Reading a nanobody interface on a terminase, one substitution at a time

The target is a terminase from Pseudomonadota, and the sequence used here may be only one domain of it. Terminases are best known as the motors that package viral DNA into capsids. The binder is a nanobody of 113 residues, and residues are numbered sequentially along each chain, not by an antibody scheme.

Target sequence: MHLTKADLVAVERELCKRSLAHFARRAWHVLEPAAELKWGWALDAICLHLEAVTDGRITRLLMTVPPGSMKSLLTGVIWPAWEWGPRNMPEMRFVGTAHEEQLAIRDSRRCRDLIKSDWYQSLWPIELLSDLDGKREFGNTRKGVRQARSFTSMNVGRHTQNGLALCASVHPDAV

Starting nanobody: QVQLVESGGGLVQPGRSLRLSCAASGYSIRYDLIAWYRQAPGKQRELVASITSERITQYADSVKGRFTISRDNGKNTVYLQMNSLKPEDTAVYYCNVPLRDYWGQGTQVTVSS

Computed backbone of the complex, before any changes:
Amino acid sequence: MHLTKADLVAVERELCKRSLAHFARRAWHVLEPAAELKWGWALDAICLHLEAVTDGRITRLLMTVPPGSMKSLLTGVIWPAWEWGPRNMPEMRFVGTAHEEQLAIRDSRRCRDLIKSDWYQSLWPIELLSDLDGKREFGNTRKGVRQARSFTSMNVGRHTQNGLALCASVHPDAV
Amino acid sequence: QVQLVESGGGLVQPGRSLRLSCAASGYSIRYDLIAWYRQAPGKQRELVASITSERITQYADSVKGRFTISRDNGKNTVYLQMNSLKPEDTAVYYCNVPLRDYWGQGTQVTVSS
């Protein structure tokens, strides 16, 4: 039996498919190359809940998060990239919102940059549409779309965290 | 800047042991798969051993049972323990993060009587 790079790639693809948390830990270097990853049980719990949404075991998920946490990266950046690549769901459509447009655009740009990265492409070669490859919205050749939208719901205030919003997965066939 | 620095190579007699080290800087190996490759004169570079962040290991058949890969995430270092060395193990040994294409400079291992 010979050991090849293809064997290593296959193992990594499978580990990422089975675990959003595994994928998130590997993606961190791409997203924050200068920052140390501090991973705790709360991030594991969030990953399990997002996986349940992906698997259809949860149809509606609401999370409130501390500002500046990795939770924004998990929900708005890492989870959409995980569904398209590791979970082979390139048709999924995502809308990321924040109370200010610049925050929503930031997350959309980071998600696009993660997917375009050499690391991600070496494992999951997702092709982005050339005519829909912007900071506010981008799509792939398999009907997936990631949109950034402003959400100014701070008008109501008491149900929304300041400066943060959660990305919602908009499944084309969902109820 | 990411750097991988191998050490521990040298000239040894057949049947002896060496332990190679790969120290990473500017990059944490904690969550990545790390591998050792080798390249003998006139041959293509070949994968020798790999270890995942979960410490799942794989070995080429030619070294299985003689070599052991391990990692110390606290020291940001990966090791290759090479026992029962043979002349055919003579090569430059490279540390590598295969899925990100980071390579060390290599360390020479020479096994001869």

The site lies near the target's N-terminus. Helices supply Lys5, Leu8, Glu12, His22, Arg25, Arg26 and His29, while loops supply Met1, Leu3, Thr4 and Leu37. It is therefore a greasy surface edged with positive charge. On the nanobody, Tyr27, Tyr31 and Leu33 come from CDR1, Ser50, Ser53, Glu54 and Gln58 from CDR2, and Pro98, Leu99, Arg100 and Tyr102 from CDR3. Framework residues Leu47 and Asp61 reach the target's first few residues. The structures and binding effects described here are all computed, and only experiments could confirm them. Each variant is compared with the baseline, meaning the best design so far.

The first variant carries Ser53→Arg + Arg100→Lys, in CDR2 and CDR3 of the nanobody. It is predicted to be strongly deleterious, so the baseline stays. In the baseline, Ser53 hydrogen-bonds to target Arg26, and the side chain of Arg100 hydrogen-bonds to the backbone of Arg26 while resting against His29. The variant has no reliable modelled pose, so its new contacts cannot be read. One likely problem is that Arg53 brings positive charge towards a positive target residue.

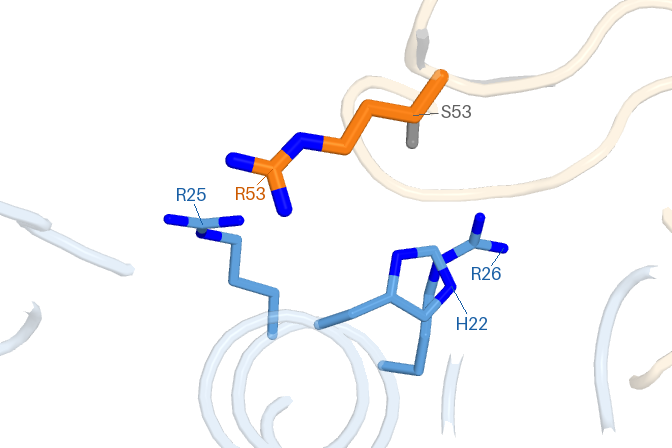
Ser53→Arg laid onto the earlier design's pose, near target His22, Arg25 and Arg26 (old side chain gray, new one orange, target residues blue). Each close-up shows one of several predicted models, with close polar atoms joined by dashes; a bond that most other predictions lack is treated as absent in the text.

Next comes Asp32→Arg + Pro98→Tyr, in CDR1 and CDR3. Predicted affinity decreases sharply, and the baseline is kept. Asp32 makes only marginal contact with target Arg26; Pro98 packs against Leu8, and its backbone hydrogen-bonds to Lys5. The model again gives no trustworthy placement. Reversing the charge at 32 probably sets arginine against arginine, but the two effects cannot be separated.

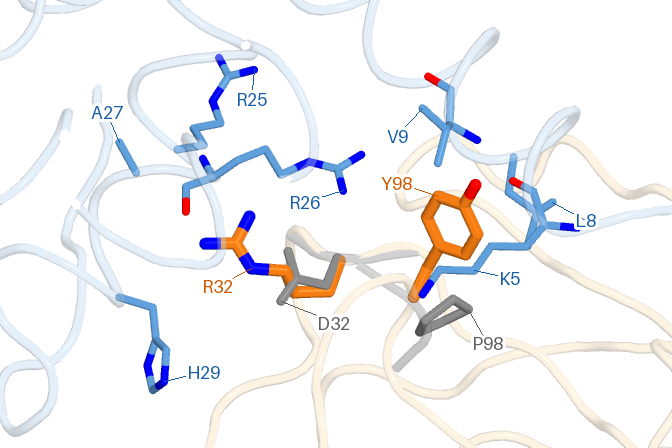
Asp32→Arg and Pro98→Tyr laid onto the earlier design's pose, with target Lys5, Leu8, Arg26 and His29 among the residues drawn.

The third variant makes a single substitution, Asp32→Glu. It is predicted to improve binding and becomes the new baseline. Where Asp32 scarcely touches target Arg26, Glu32 forms a salt bridge with it, although Ser53 loses its own hydrogen bond to Arg26. The charge is unchanged, so the longer side chain is the likely reason.

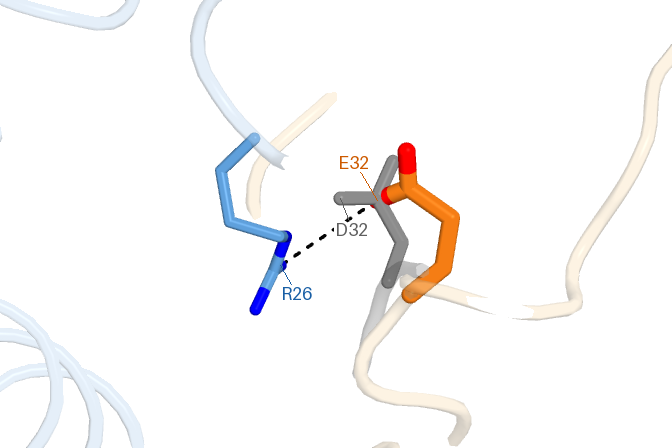
Asp32→Glu beside target Arg26.

Now consider Glu32→Asn + Tyr102→Arg. This pair is predicted to be strongly deleterious and is not carried forward. Glu32 holds the salt bridge to target Arg26, and Tyr102, in CDR3, hydrogen-bonds to His29. The variant's pose is too uncertain to show what replaces them. Asparagine is neutral, so it cannot keep the salt bridge, which may account for part of the loss.

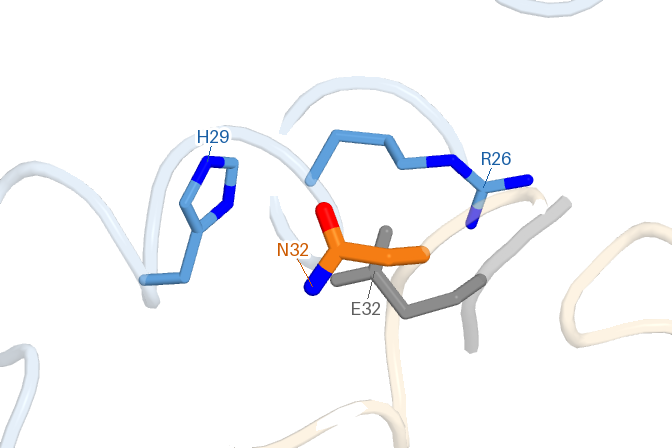
Glu32→Asn near target Arg26 and His29.

The same CDR1 position changes again in Glu32→Thr + Leu99→Ala. Predicted affinity falls steeply, and the baseline stands. Threonine, too, lacks the charge to pair with target Arg26. Leu99, in CDR3, packs against Glu12 in the baseline, and alanine offers less surface there. No dependable pose emerges, so the shares of the two losses remain unknown.

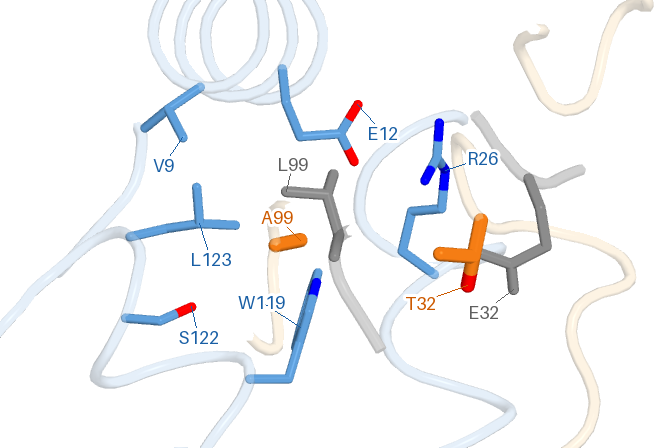
Leu99→Ala and Glu32→Thr, with target Glu12, Arg26, Trp119 and Leu123 among the residues drawn.

Gln58→Lys, alone in CDR2, is predicted to impair binding, so glutamine stays. Both side chains pack against target Leu3, and no other contact is seen to change. The contacts therefore do not explain the result.

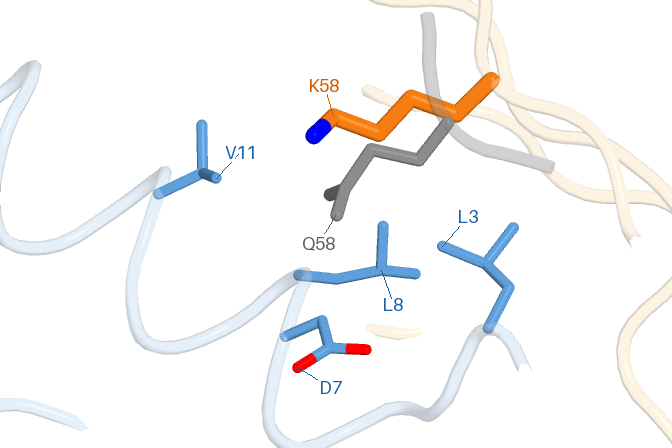
Gln58→Lys near target Leu3, Asp7, Leu8 and Val11.

The next variant pairs two CDR3 substitutions, Arg100→Met + Tyr102→Leu. It is predicted to be deleterious, and the baseline is retained. The hydrogen bonds of Arg100 to the backbone of target Arg26 and of Tyr102 to His29 both vanish, and neither new side chain keeps a steady contact. Elsewhere, Leu99 gains Trp119, while Ser50 and Pro98 lose their contacts. A plausible reading is that nonpolar side chains cannot replace those polar links.

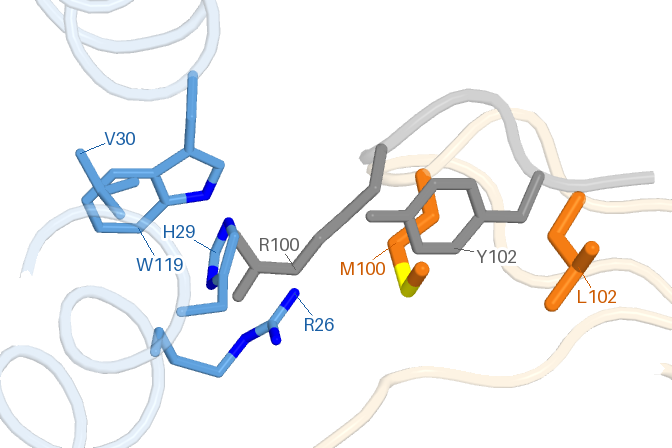
Arg100→Met and Tyr102→Leu near target Arg26, His29, Val30 and Trp119.

Glu32→Tyr + Tyr102→Leu follows. It is predicted to be strongly deleterious, leaving the baseline as it was. Tyrosine is large and aromatic but uncharged, so it cannot restore the salt bridge to target Arg26, while leucine cannot supply the side-chain hydrogen bond Tyr102 makes to His29. The modelled pose is unreliable, and the pair leaves the blame undivided.

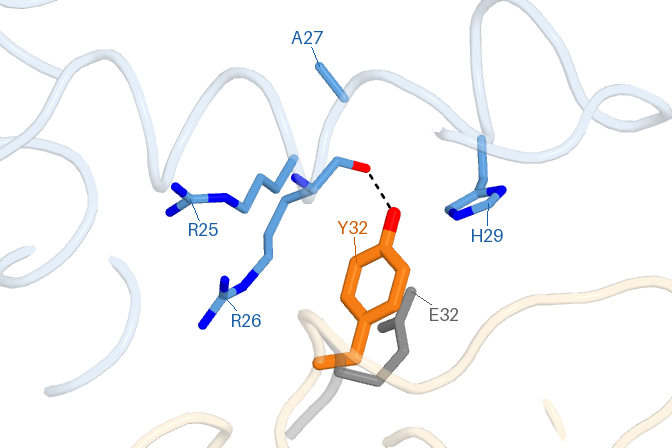
Glu32→Tyr near target Arg25, Arg26, Ala27 and His29.

Leu33→Trp + Pro98→Phe enlarges one side chain in CDR1 and another in CDR3. The pair is predicted to be beneficial and sets a new baseline. Leu33 touches only target Leu8, whereas Trp33 packs against Val11, Glu12, Leu15, His22 and Arg26. Phe98 gives up the backbone hydrogen bond to Lys5 but covers Leu8 and Val9. Leu99 moves from Glu12 to Trp119 and Leu123, and Tyr102 now also packs on His29. More nonpolar contact probably helps, though which substitution matters more is not shown.

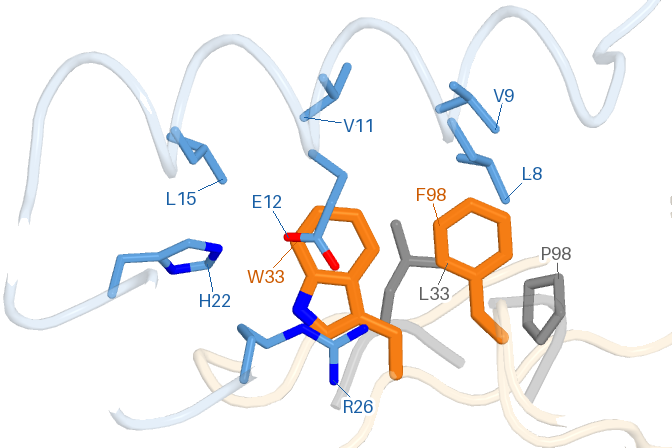
Leu33→Trp and Pro98→Phe, with target Leu8, Val9, Val11, Leu15 and Arg26 among the residues drawn.

Tyr59→Ser + Phe98→Tyr is predicted to be strongly deleterious, and neither substitution is kept. Tyr59, in CDR2, only grazes target Leu3, while Phe98 packs on Leu8 and Val9. Without a reliable pose, the cause stays open; a hydroxyl group facing that nonpolar patch is one possibility.

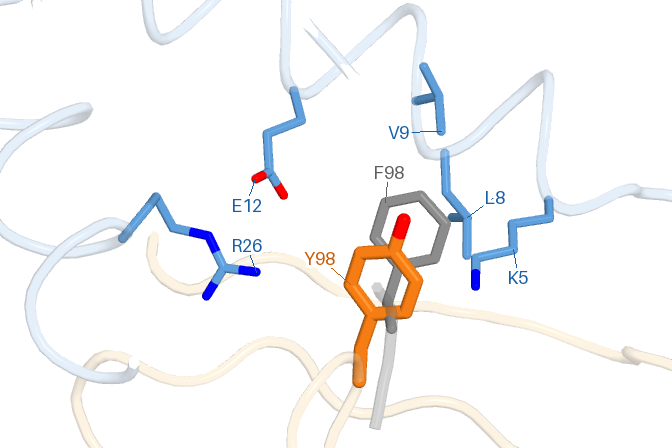
Phe98→Tyr near target Lys5, Leu8, Val9, Glu12 and Arg26.

Tyr31→Asn + Phe98→Trp brings another large predicted loss of affinity, so the baseline remains. Tyr31 packs on target Arg25 and Leu37, and its backbone hydrogen-bonds to Arg26. Asparagine is smaller and has no aromatic ring to cover those residues, which may matter. The bulkier Trp98 may contribute as well, but the pose is too uncertain to tell.

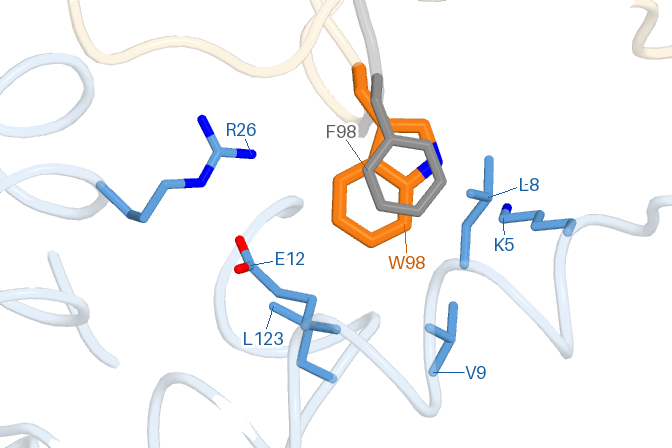
Phe98→Trp, with target Lys5, Leu8, Val9 and Leu123 among the residues drawn.

Arg100→Lys now appears alone, and it is predicted to impair binding. Arginine stays. Lys100 still packs on target Trp119 and still sits near the like-charged Arg26, but it loses the hydrogen bond to that residue's backbone and the packing on His29. Tyr102 also lets go of His29, while Leu99 gains Val9. Positive charge alone, it seems, does not do arginine's job here.

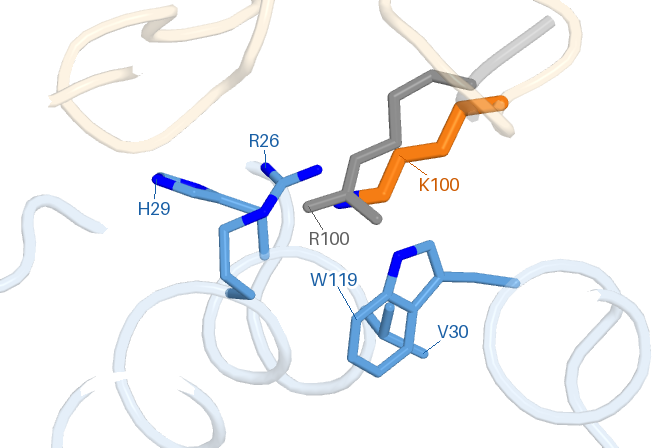
Arg100→Lys near target Arg26, His29, Val30 and Trp119.

Ser28→Asp + Trp33→Leu places both substitutions in CDR1. Predicted affinity increases, and the pair defines the new baseline. Neither Ser28 nor Asp28 steadily touches the target. Leu33 gives up tryptophan's broad contacts and returns to Leu8 alone, while Thr52 gains Leu15 and Phe98 gains Lys5. These small gains do not clearly explain the improvement, nor do they show which substitution provides it.

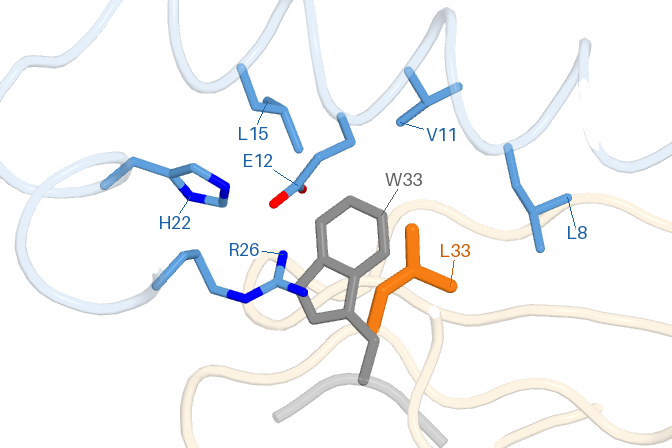
Trp33→Leu, with target Leu8, Val11, Leu15 and Arg26 among the residues drawn.

Tyr31→Ile + Ser50→Tyr is predicted to be strongly deleterious and is set aside. Isoleucine is nonpolar but lacks the aromatic ring that Tyr31 lays on target Arg25 and Leu37. At 50, in CDR2, a small serine against Leu8 becomes a bulky tyrosine, which may crowd the interface. The model offers no firm pose to test either idea.

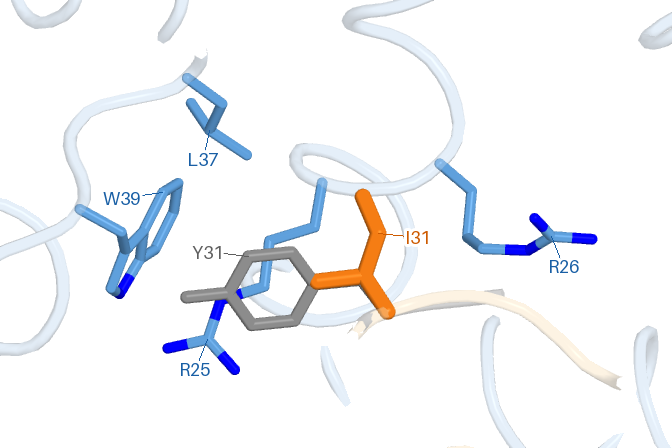
Tyr31→Ile near target Arg25, Arg26, Leu37 and Trp39.

With Tyr27→Arg + Ser50→Ile, predicted binding again weakens greatly, and the baseline holds. Tyr27 packs on target His29, and arginine replaces that aromatic surface with a charged chain. Isoleucine is also larger than the serine resting on Leu8. The pose is unreliable, so neither change can be singled out.

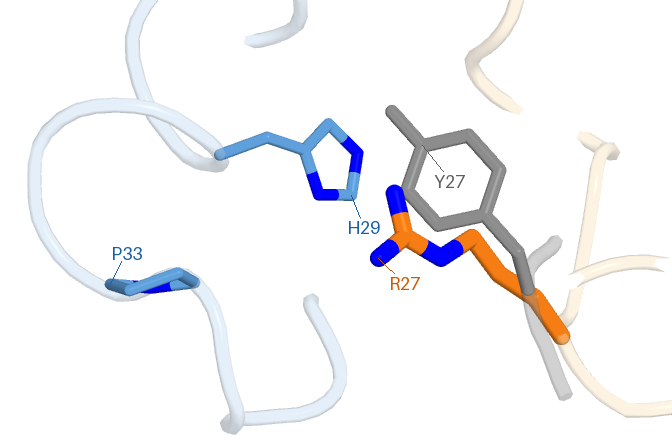
Tyr27→Arg near target His29 and Pro33.

Leu33→Ala + Glu54→Met is predicted to be roughly neutral, and the baseline is unchanged. Ala33 loses Leu8 and only brushes target Glu12 and Arg26. Met54 keeps the packing on Leu15 but not glutamate's hydrogen bond to His22. New contacts from Ile56 to Val11, Gln58 to the backbone of Asp7 and Arg100 to Trp119 may offset these losses.

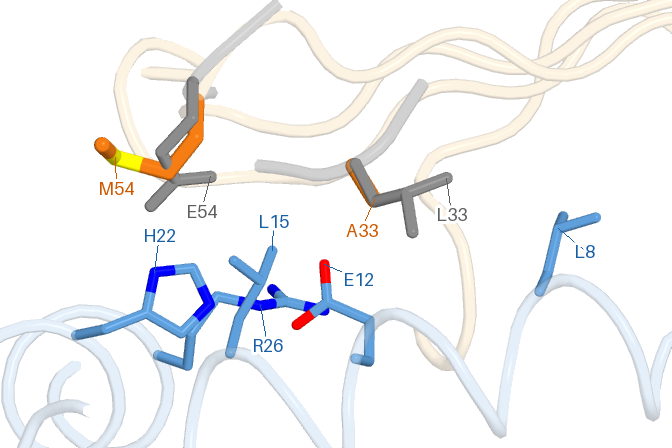
Glu54→Met and Leu33→Ala near target Leu8, Glu12, Leu15, His22 and Arg26.

The best design overall is the variant that introduced Ser28→Asp + Trp33→Leu. It differs from the starting nanobody by Ser28→Asp, Asp32→Glu and Pro98→Phe, with position 33 back to leucine, and its predicted affinity is far higher than the start's.

Best nanobody: QVQLVESGGGLVQPGRSLRLSCAASGYDIRYELIAWYRQAPGKQRELVASITSERITQYADSVKGRFTISRDNGKNTVYLQMNSLKPEDTAVYYCNVFLRDYWGQGTQVTVSS

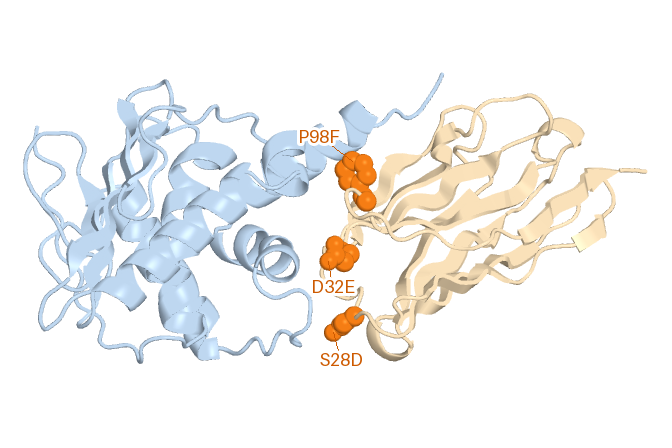
The whole complex, target pale blue and nanobody pale orange, with side chains that differ from the start as orange spheres.

What does this target want from a binder? The predictions favor a negative side chain at 32 that is long enough to meet target Arg26. Glutamate beats aspartate in a direct comparison, and every other residue tried there fares badly, though always beside a second substitution. At 100 they favor arginine, which hydrogen-bonds to the backbone of Arg26; lysine alone is worse. Gln58 is also preferred to lysine, for reasons the contacts do not reveal.

Other lessons are less certain because the substitutions came in pairs. Phenylalanine at 98 suits the nonpolar patch of Leu8 and Val9, while variants with tyrosine or tryptophan there do poorly. Tyrosines at 27, 31 and 102, around Arg25, His29 and Leu37, look worth keeping, as do Leu99 and a small serine at 50. Position 33 is more forgiving: leucine, tryptophan and alanine all appear in variants that hold or improve predicted affinity. Asp28 belongs to the best design, but its role is unexplained. Above all, the predictions advise against adding positive charge opposite Arg26 at 32 or 53, and against trading Arg100 for a side chain that merely shares its charge.